# A nanobody against a Cytophagales DUF1330 protein

The target is a DUF1330 domain-containing protein from Cytophagales.

Target sequence: MPPTQVYYTLLVYIREGQESIYQDYENKVLPLLPKYKGKLELRLKNSITSPNHPDEIHVVSFPTIADFEAYRNDPKRLSLARLFEASVAKAVLIQGIKVDSESSG

Starting nanobody, numbered sequentially: QVQLQESGGGLVQAGGSLRLSCAASGSIFKFNMMGWYRQAPGKLRELVAAIYGSGEIDYADSVKGRFTISRDNAKNTVYLQMNSLKAEDTAVYYCNALRLLEGGFEFYWGQGTQVTVSS

The predicted pose of the binder on its target:
């Protein structure tokens, strides 16, 4: 009955020296998640500098793939894309579902 | 490869009109946004108008009511109708398009077309 939520993990590699622009982008874009029933489940910053590891990891969830696609296409989000381009060298998006050891509410 | 080609710029008297066109070639996919930016001498490049895949449109406050953006999806072309032109509208106008990628964005820029408004 309850639909299985979809989870998106974003691995973000920030351009050298561009941390503040990246944070500005995310501070403006992440608040749009609830408009599309999205949740920020986890936001991690890498505590060890390494070129082989992402600088930030986000896990977000949505009730459906269509909700995620609507979030991606949000005009405000799209209008801020230049901040992403200026600050992010590479991003990897992974779609998945949550796997629990037992049902959790 | 994707190329954006602007046309329609030129010299016009204040109060006059121009219509800019931007045709995208080398791509069969739809863009998530197409629009126009401008850059005047000594100033930063600024958004003029954008039209999104949703059909939503944004205008800079300085051009609202004077400029109209429109799109012909069959030709993969965006237009900017510029009416009641002012000297302050003098700039190089750049076509811009944006495509969503998995995890990011891809931007495309035209080479620019000069608009000069004589007073």
């Amino acid at each position: 009955m309850p639909p299985t939520q979809v989870y998106y993990t974003l691995l973000v590699y920030i351009r050298e020296g561009q941390e503040s622009i990246y944070q500005d982008y995310e501070n403006k874009v992440l608040p749009l998640l609830p408009k599309y029933k999205g949740k920020l489940e986890l936001r991690l910053k890498n505590s060890i500098t390494s070129p082989n590891h992402p600088d930030e990891i986000h896990v977000v969830s949505f009730p459906t793939i269509a909700d995620f696609e609507a979030y991606r296409n949000d005009p405000k989000r799209l209008s801020l894309a230049r901040l992403f381009e200026a600050s992010v060298a590479k991003a990897v998006l992974i779609q998945g579902i949550k796997v629990d050891s037992e049902s959790s509410g | 490869q994707v190329q954006l080609q602007e046309s329609g710029g030129g010299l016009v008297q204040a109060g006059g009109s121009l219509r800019l066109s931007c045709a995208a070639s080398g791509s069969i996919f739809k863009f998530n946004m197409m629009g126009w930016y401008r850059q005047a001498p000594g100033k930063l490049r600024e958004l003029v108008a954008a039209i999104y895949g949703s059909g939503e449109i944004d205008y800079a406050d300085s051009v609202k009511g004077r400029f109209t953006i429109s799109r012909d999806n069959a030709k993969n072309t965006v237009y900017l109708q510029m009416n009641s032109l002012k000297a302050e509208d003098t700039a190089v106008y750049y076509c811009n398009a944006l495509r969503l990628l998995e995890g990011g964005f891809e931007f495309y820029w035209g080479q620019g077309t000069q608009v000069t408004v004589s007073s």

All structures and binding verdicts here come from calculation, not from experiment.

## CDR1 and CDR2 at the helical face

The first mutant carries N32S in the nanobody's CDR1, where asparagine hydrogen-bonds to target N73. Predicted binding is essentially unchanged. Serine keeps the bond and also touches target L78, so either small polar residue seems to serve. The starting design remains the template, the best design so far, on which each mutant is built.

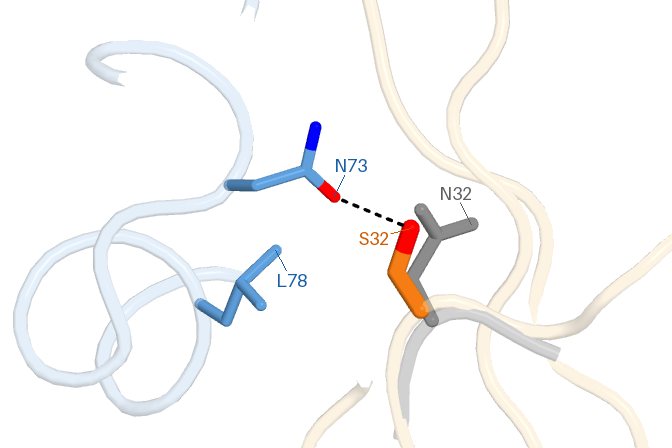
N32S beside target N73 and L78, with the old side chain gray, the new one orange and target residues blue. The close-ups each come from a single predicted structure, whose polar contacts are dashed; only those that persist from model to model count as bonds in the text.

Y52G removes a CDR2 ring that lies against target P75 and L78. The predicted loss is large. Glycine makes no lasting contact, and although binder M33 now reaches L78, it probably cannot replace the ring's broad nonpolar surface.

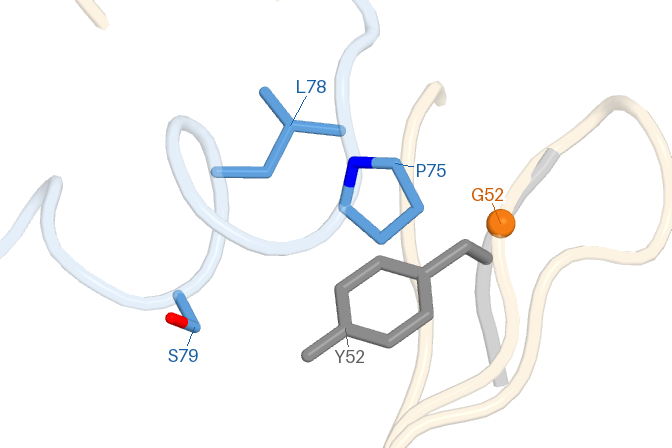
Y52G with target P75, L78 and S79.

## CDR3 and the CDR2 ring position

G103D and F105V change CDR3 together. G103 only grazes target L10, F84, A91 and L93, while F105 rests against R77, L78, A81 and F84. This mutant is a poorer predicted binder. D103 meets target V92, binder E102 leaves L93, and valine keeps only F84. Lost aromatic packing and a charge near nonpolar residues are both plausible causes.

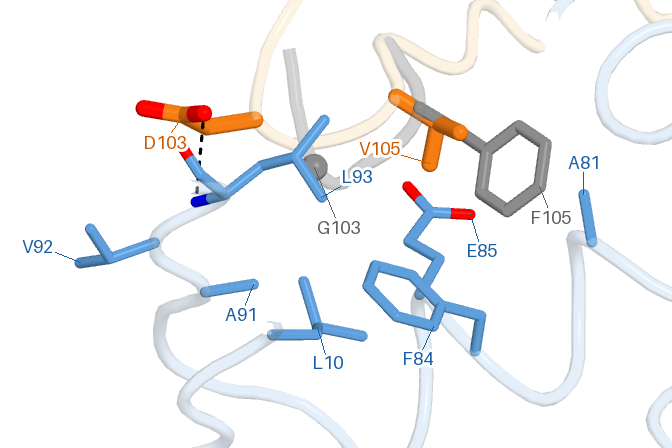
G103D and F105V with target L10, A81, F84, E85, A91, V92 and L93.

Y52F takes just the hydroxyl off the ring that covers target P75 and L78. The modelled interaction gets stronger, and this mutant becomes the template. Phenylalanine keeps both contacts, while binder M33 gains L78 and L47 gains S79. A wholly nonpolar ring may let its neighbors settle closer.

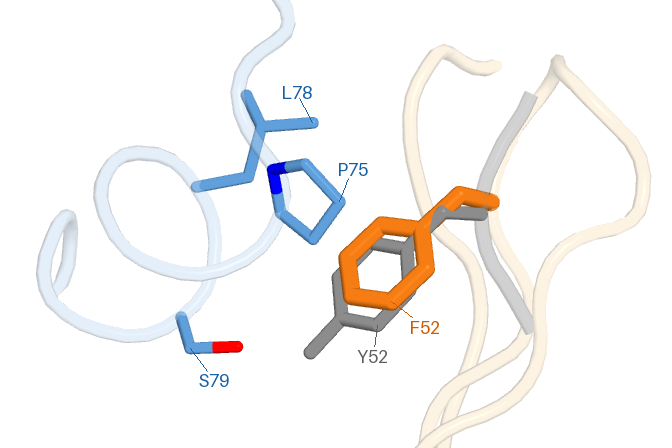
Y52F with target P75, L78 and S79.

F52L and F105L swap two rings for leucine, one over target P75 and L78, the other against R77, A81 and F84. The calculation strongly disfavors the pair. It finds no reliable binding arrangement, so there are no contacts to interpret, and neither replacement can be singled out.

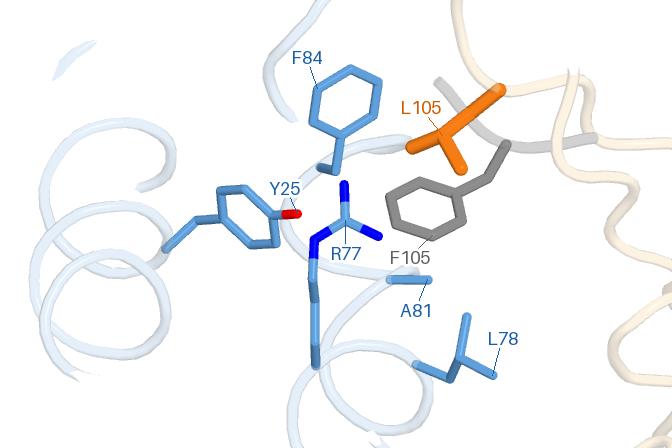
F105L with target Y25, R77, L78, A81 and F84.

F52V shrinks the side chain on target P75 and L78, while G103W adds bulk where glycine skims L10, F84, A91 and L93. Binding is predicted to be much weaker. Valine still reaches both partners and tryptophan lies on F84 and A91, but binder F105 loses R77. Valine may cover too little, or tryptophan may displace the loop.

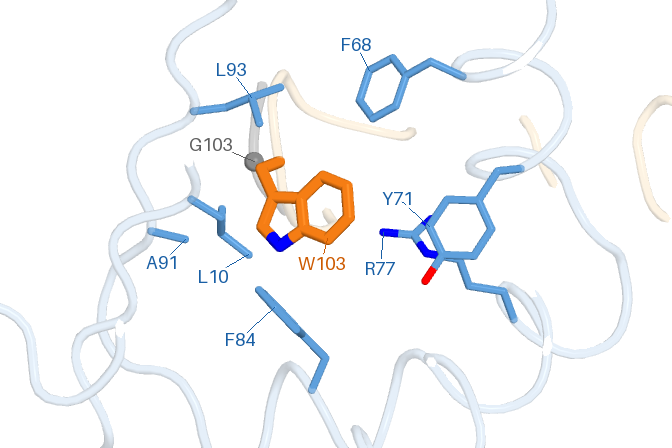
G103W with target L10, F68, Y71, R77, F84, A91 and L93.

G104D replaces the adjacent glycine, which just brushes target F84. The calculation is about indifferent, and the template stays. Aspartate makes only glancing contact with F84 and A91, presumably leaving its charge in solvent.

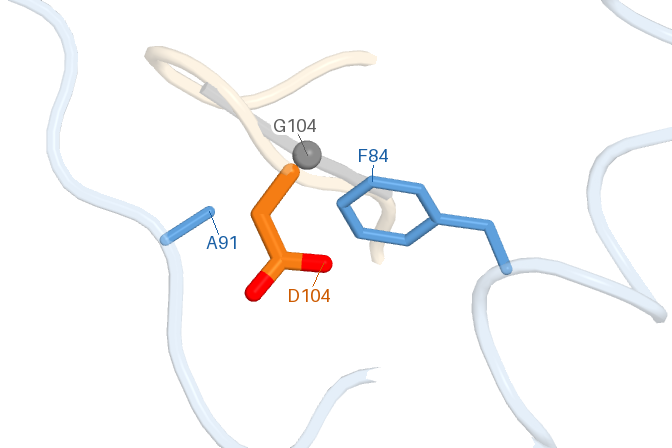
G104D with target F84 and A91.

F52V, at the ring covering target P75 and L78, is next paired with G103D, at the glycine near L10, F84, A91 and L93. The result is a large predicted loss. Valine retains its partners, D103 meets A91 and V92, and binder D58 hydrogen-bonds to S79. However, binder E102 loses L93 and F105 loses R77, suggesting that CDR3 is unseated.

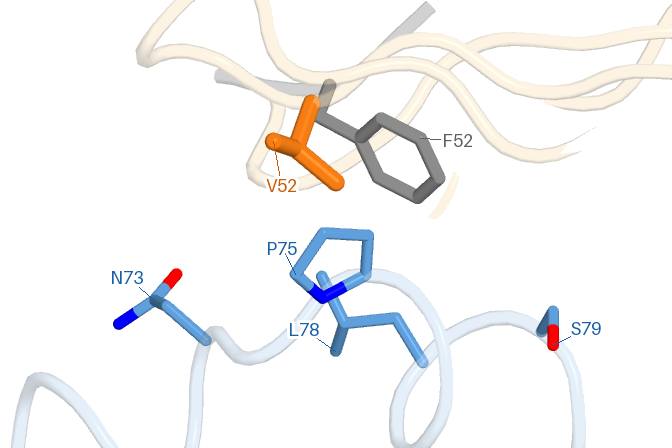
F52V with target N73, P75, L78 and S79.

## The flanks of CDR3 and the framework

E102F alters a residue touching target L93, and F107K replaces a ring spanning A81, R82 and E85. The modelled interaction gets far weaker. F102 keeps L93, but lysine holds only E85, and the framework loses contacts: Y37 and W109 with target R82, and L47 with S79. Repulsion between lysine and R82 could explain this, though F102 may contribute.

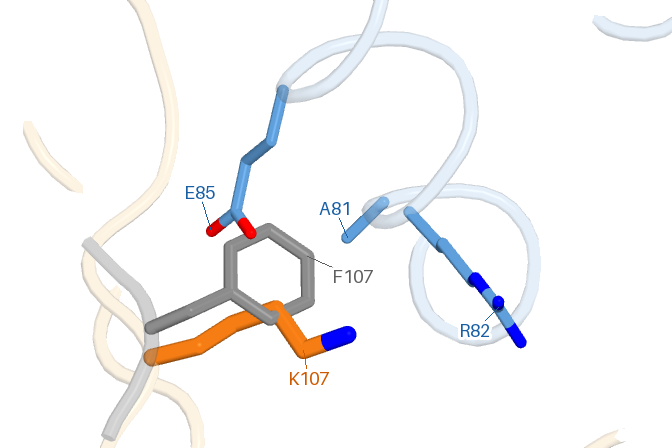
F107K with target A81, R82 and E85.

Back in CDR2, F52P puts proline in place of the ring on target P75 and L78. This is a much poorer predicted binder. Proline has no persistent contact, and binder L47, E56 and F105 lose S79, P75 and R77 respectively. As with glycine, removing the ring seems to leave this patch uncovered, and proline may also distort the loop.

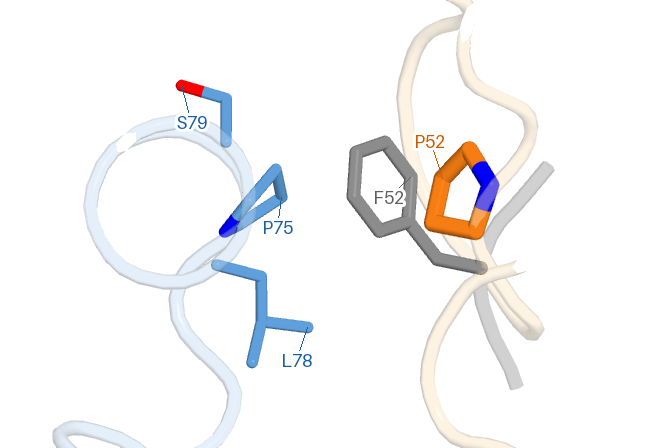
F52P with target P75, L78 and S79.

E102P introduces proline at the CDR3 position touching target L93. It gives a predicted gain and joins F52 in the template. The L93 contact persists, so the contacts alone do not explain the difference. Proline may stiffen the loop in a useful shape, and it removes a charge beside a leucine.

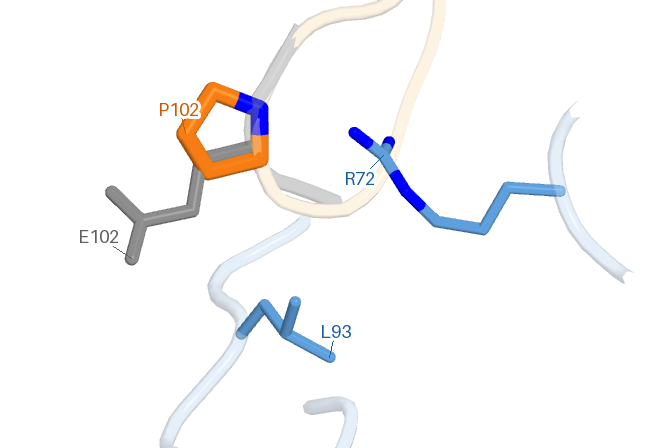
E102P with target R72 and L93.

## Around target L78 and R72

F52L, over target P75 and L78, is combined with F105Y, which adds a hydroxyl to the ring against R77, A81 and F84. The mutant is predicted to bind far more weakly. Leucine keeps both contacts, and tyrosine hydrogen-bonds to target Y25 and R77 while retaining A81 and F84. Those bonds may not repay the cost of burying a hydroxyl, or the missing ring at 52 may dominate.

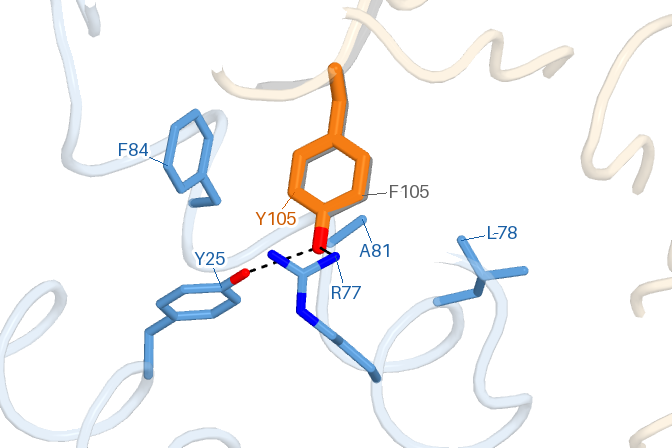
F105Y with target Y25, R77, L78, A81 and F84.

L98Y enlarges a CDR3 residue beside target L78 and A81, and G103R puts a long cation where glycine grazes L10, F84, A91 and L93. The pair is heavily disfavored by the calculation. Tyrosine keeps both partners, while arginine merely skims L93, I94 and Q95. Binder G104 gains a backbone hydrogen bond to R72, but L100 trades L78 for N73 and F105 loses R77 and A81. Either larger side chain could be pushing the loop aside.

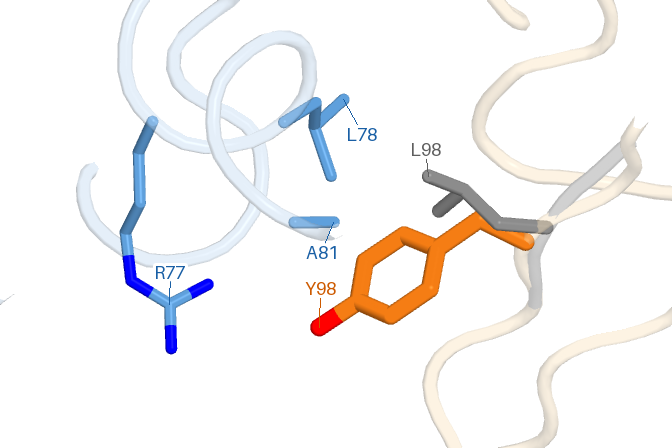
L98Y with target R77, L78 and A81.

D58F changes a CDR2 residue with no regular target contact, and L101V shortens one whose backbone hydrogen-bonds to target R72. The mutant is predicted to bind more tightly, so both replacements are carried forward. F58 also lacks a lasting contact, V101 keeps the backbone bond, and binder L100 picks up N73. These small shifts do not clearly explain the gain or show which replacement supplies it.

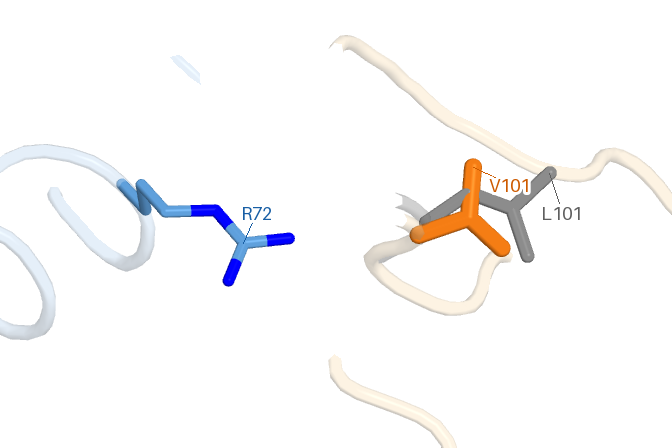
L101V with target R72.

## The base of CDR3

F107L substitutes an aliphatic side chain for the ring across target A81, R82 and E85. Predicted binding holds about level, and the template keeps F107. Leucine retains A81 and E85 but not R82, while binder L98 gains A81 and F105 gains Y25. The gains may offset the loss, so a ring appears dispensable here.

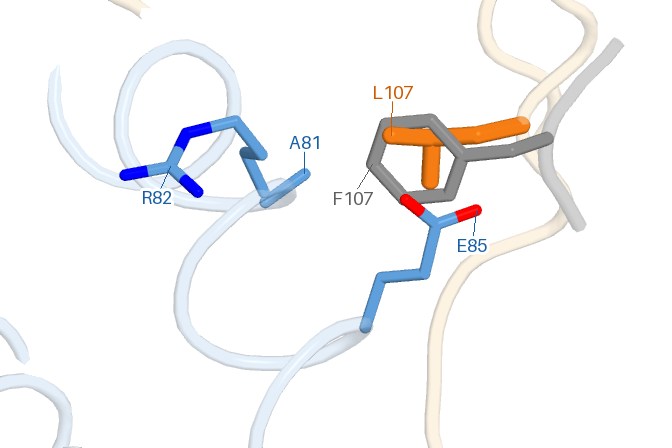
F107L with target A81, R82 and E85.

The same F107L, facing target A81, R82 and E85, is then combined with L98V, at a leucine that only lightly touches L78 and A81 in this template. The calculation favors this mutant, which becomes the template. Valine sits against A81, L107 reaches all three of the ring's partners, and binder M33 and F105 gain S79 and Y25 respectively. Since F107L alone is neutral, V98 appears to matter, by itself or with L107, perhaps by letting the helix sit closer.

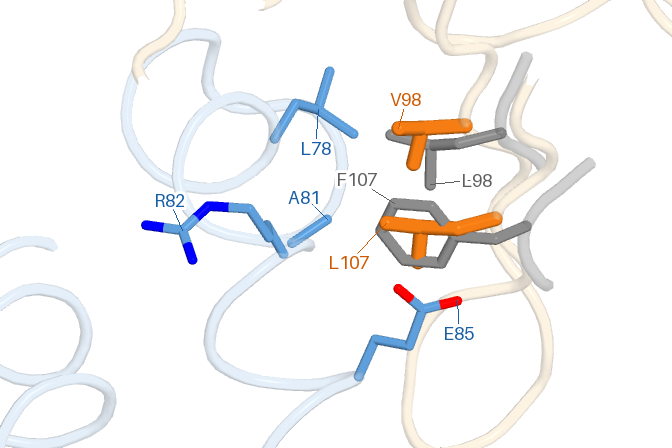
L98V and F107L with target L78, A81, R82 and E85.

## What this target wants

This last template is the best design overall, carrying Y52F, D58F, L98V, L101V, E102P and F107L. It is a far better predicted binder than the start, with a confidently modelled interface.

Final sequence: QVQLQESGGGLVQAGGSLRLSCAASGSIFKFNMMGWYRQAPGKLRELVAAIFGSGEIFYADSVKGRFTISRDNAKNTVYLQMNSLKAEDTAVYYCNAVRLVPGGFELYWGQGTQVTVSS

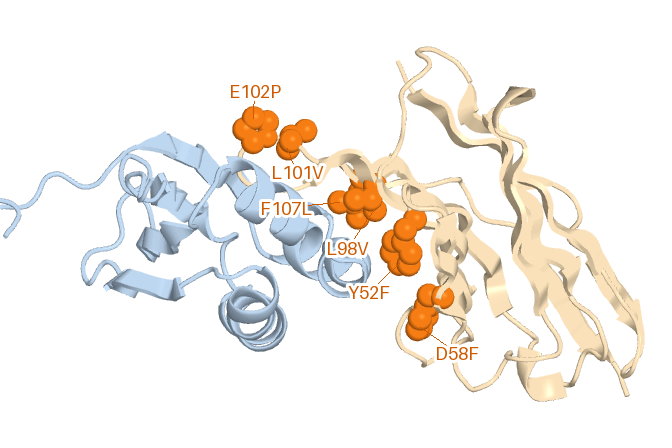
The final complex, with the target pale blue, the binder pale orange and side chains that differ from the start as orange spheres.

The predictions favor mostly nonpolar cover over the target's helical surface from R72 to E85. Binder position 52 does best with phenylalanine against P75 and L78. F105 spans Y25, R77, L78, A81 and F84, and L100 covers R72, N73 and L78. Compact V98 with L107 suits A81, while framework Y37 and W109 flank R82. Hydrogen bonds run from a small polar residue at 32 to N73, from the backbone of 101 to R72, and from W109 to E85. Proline is favored at 102.

The calculations argue against removing the ring at 52. They also caution against replacing G103 or F105, or using tyrosine at 98 or lysine at 107, although each of those changes is seen only alongside another replacement.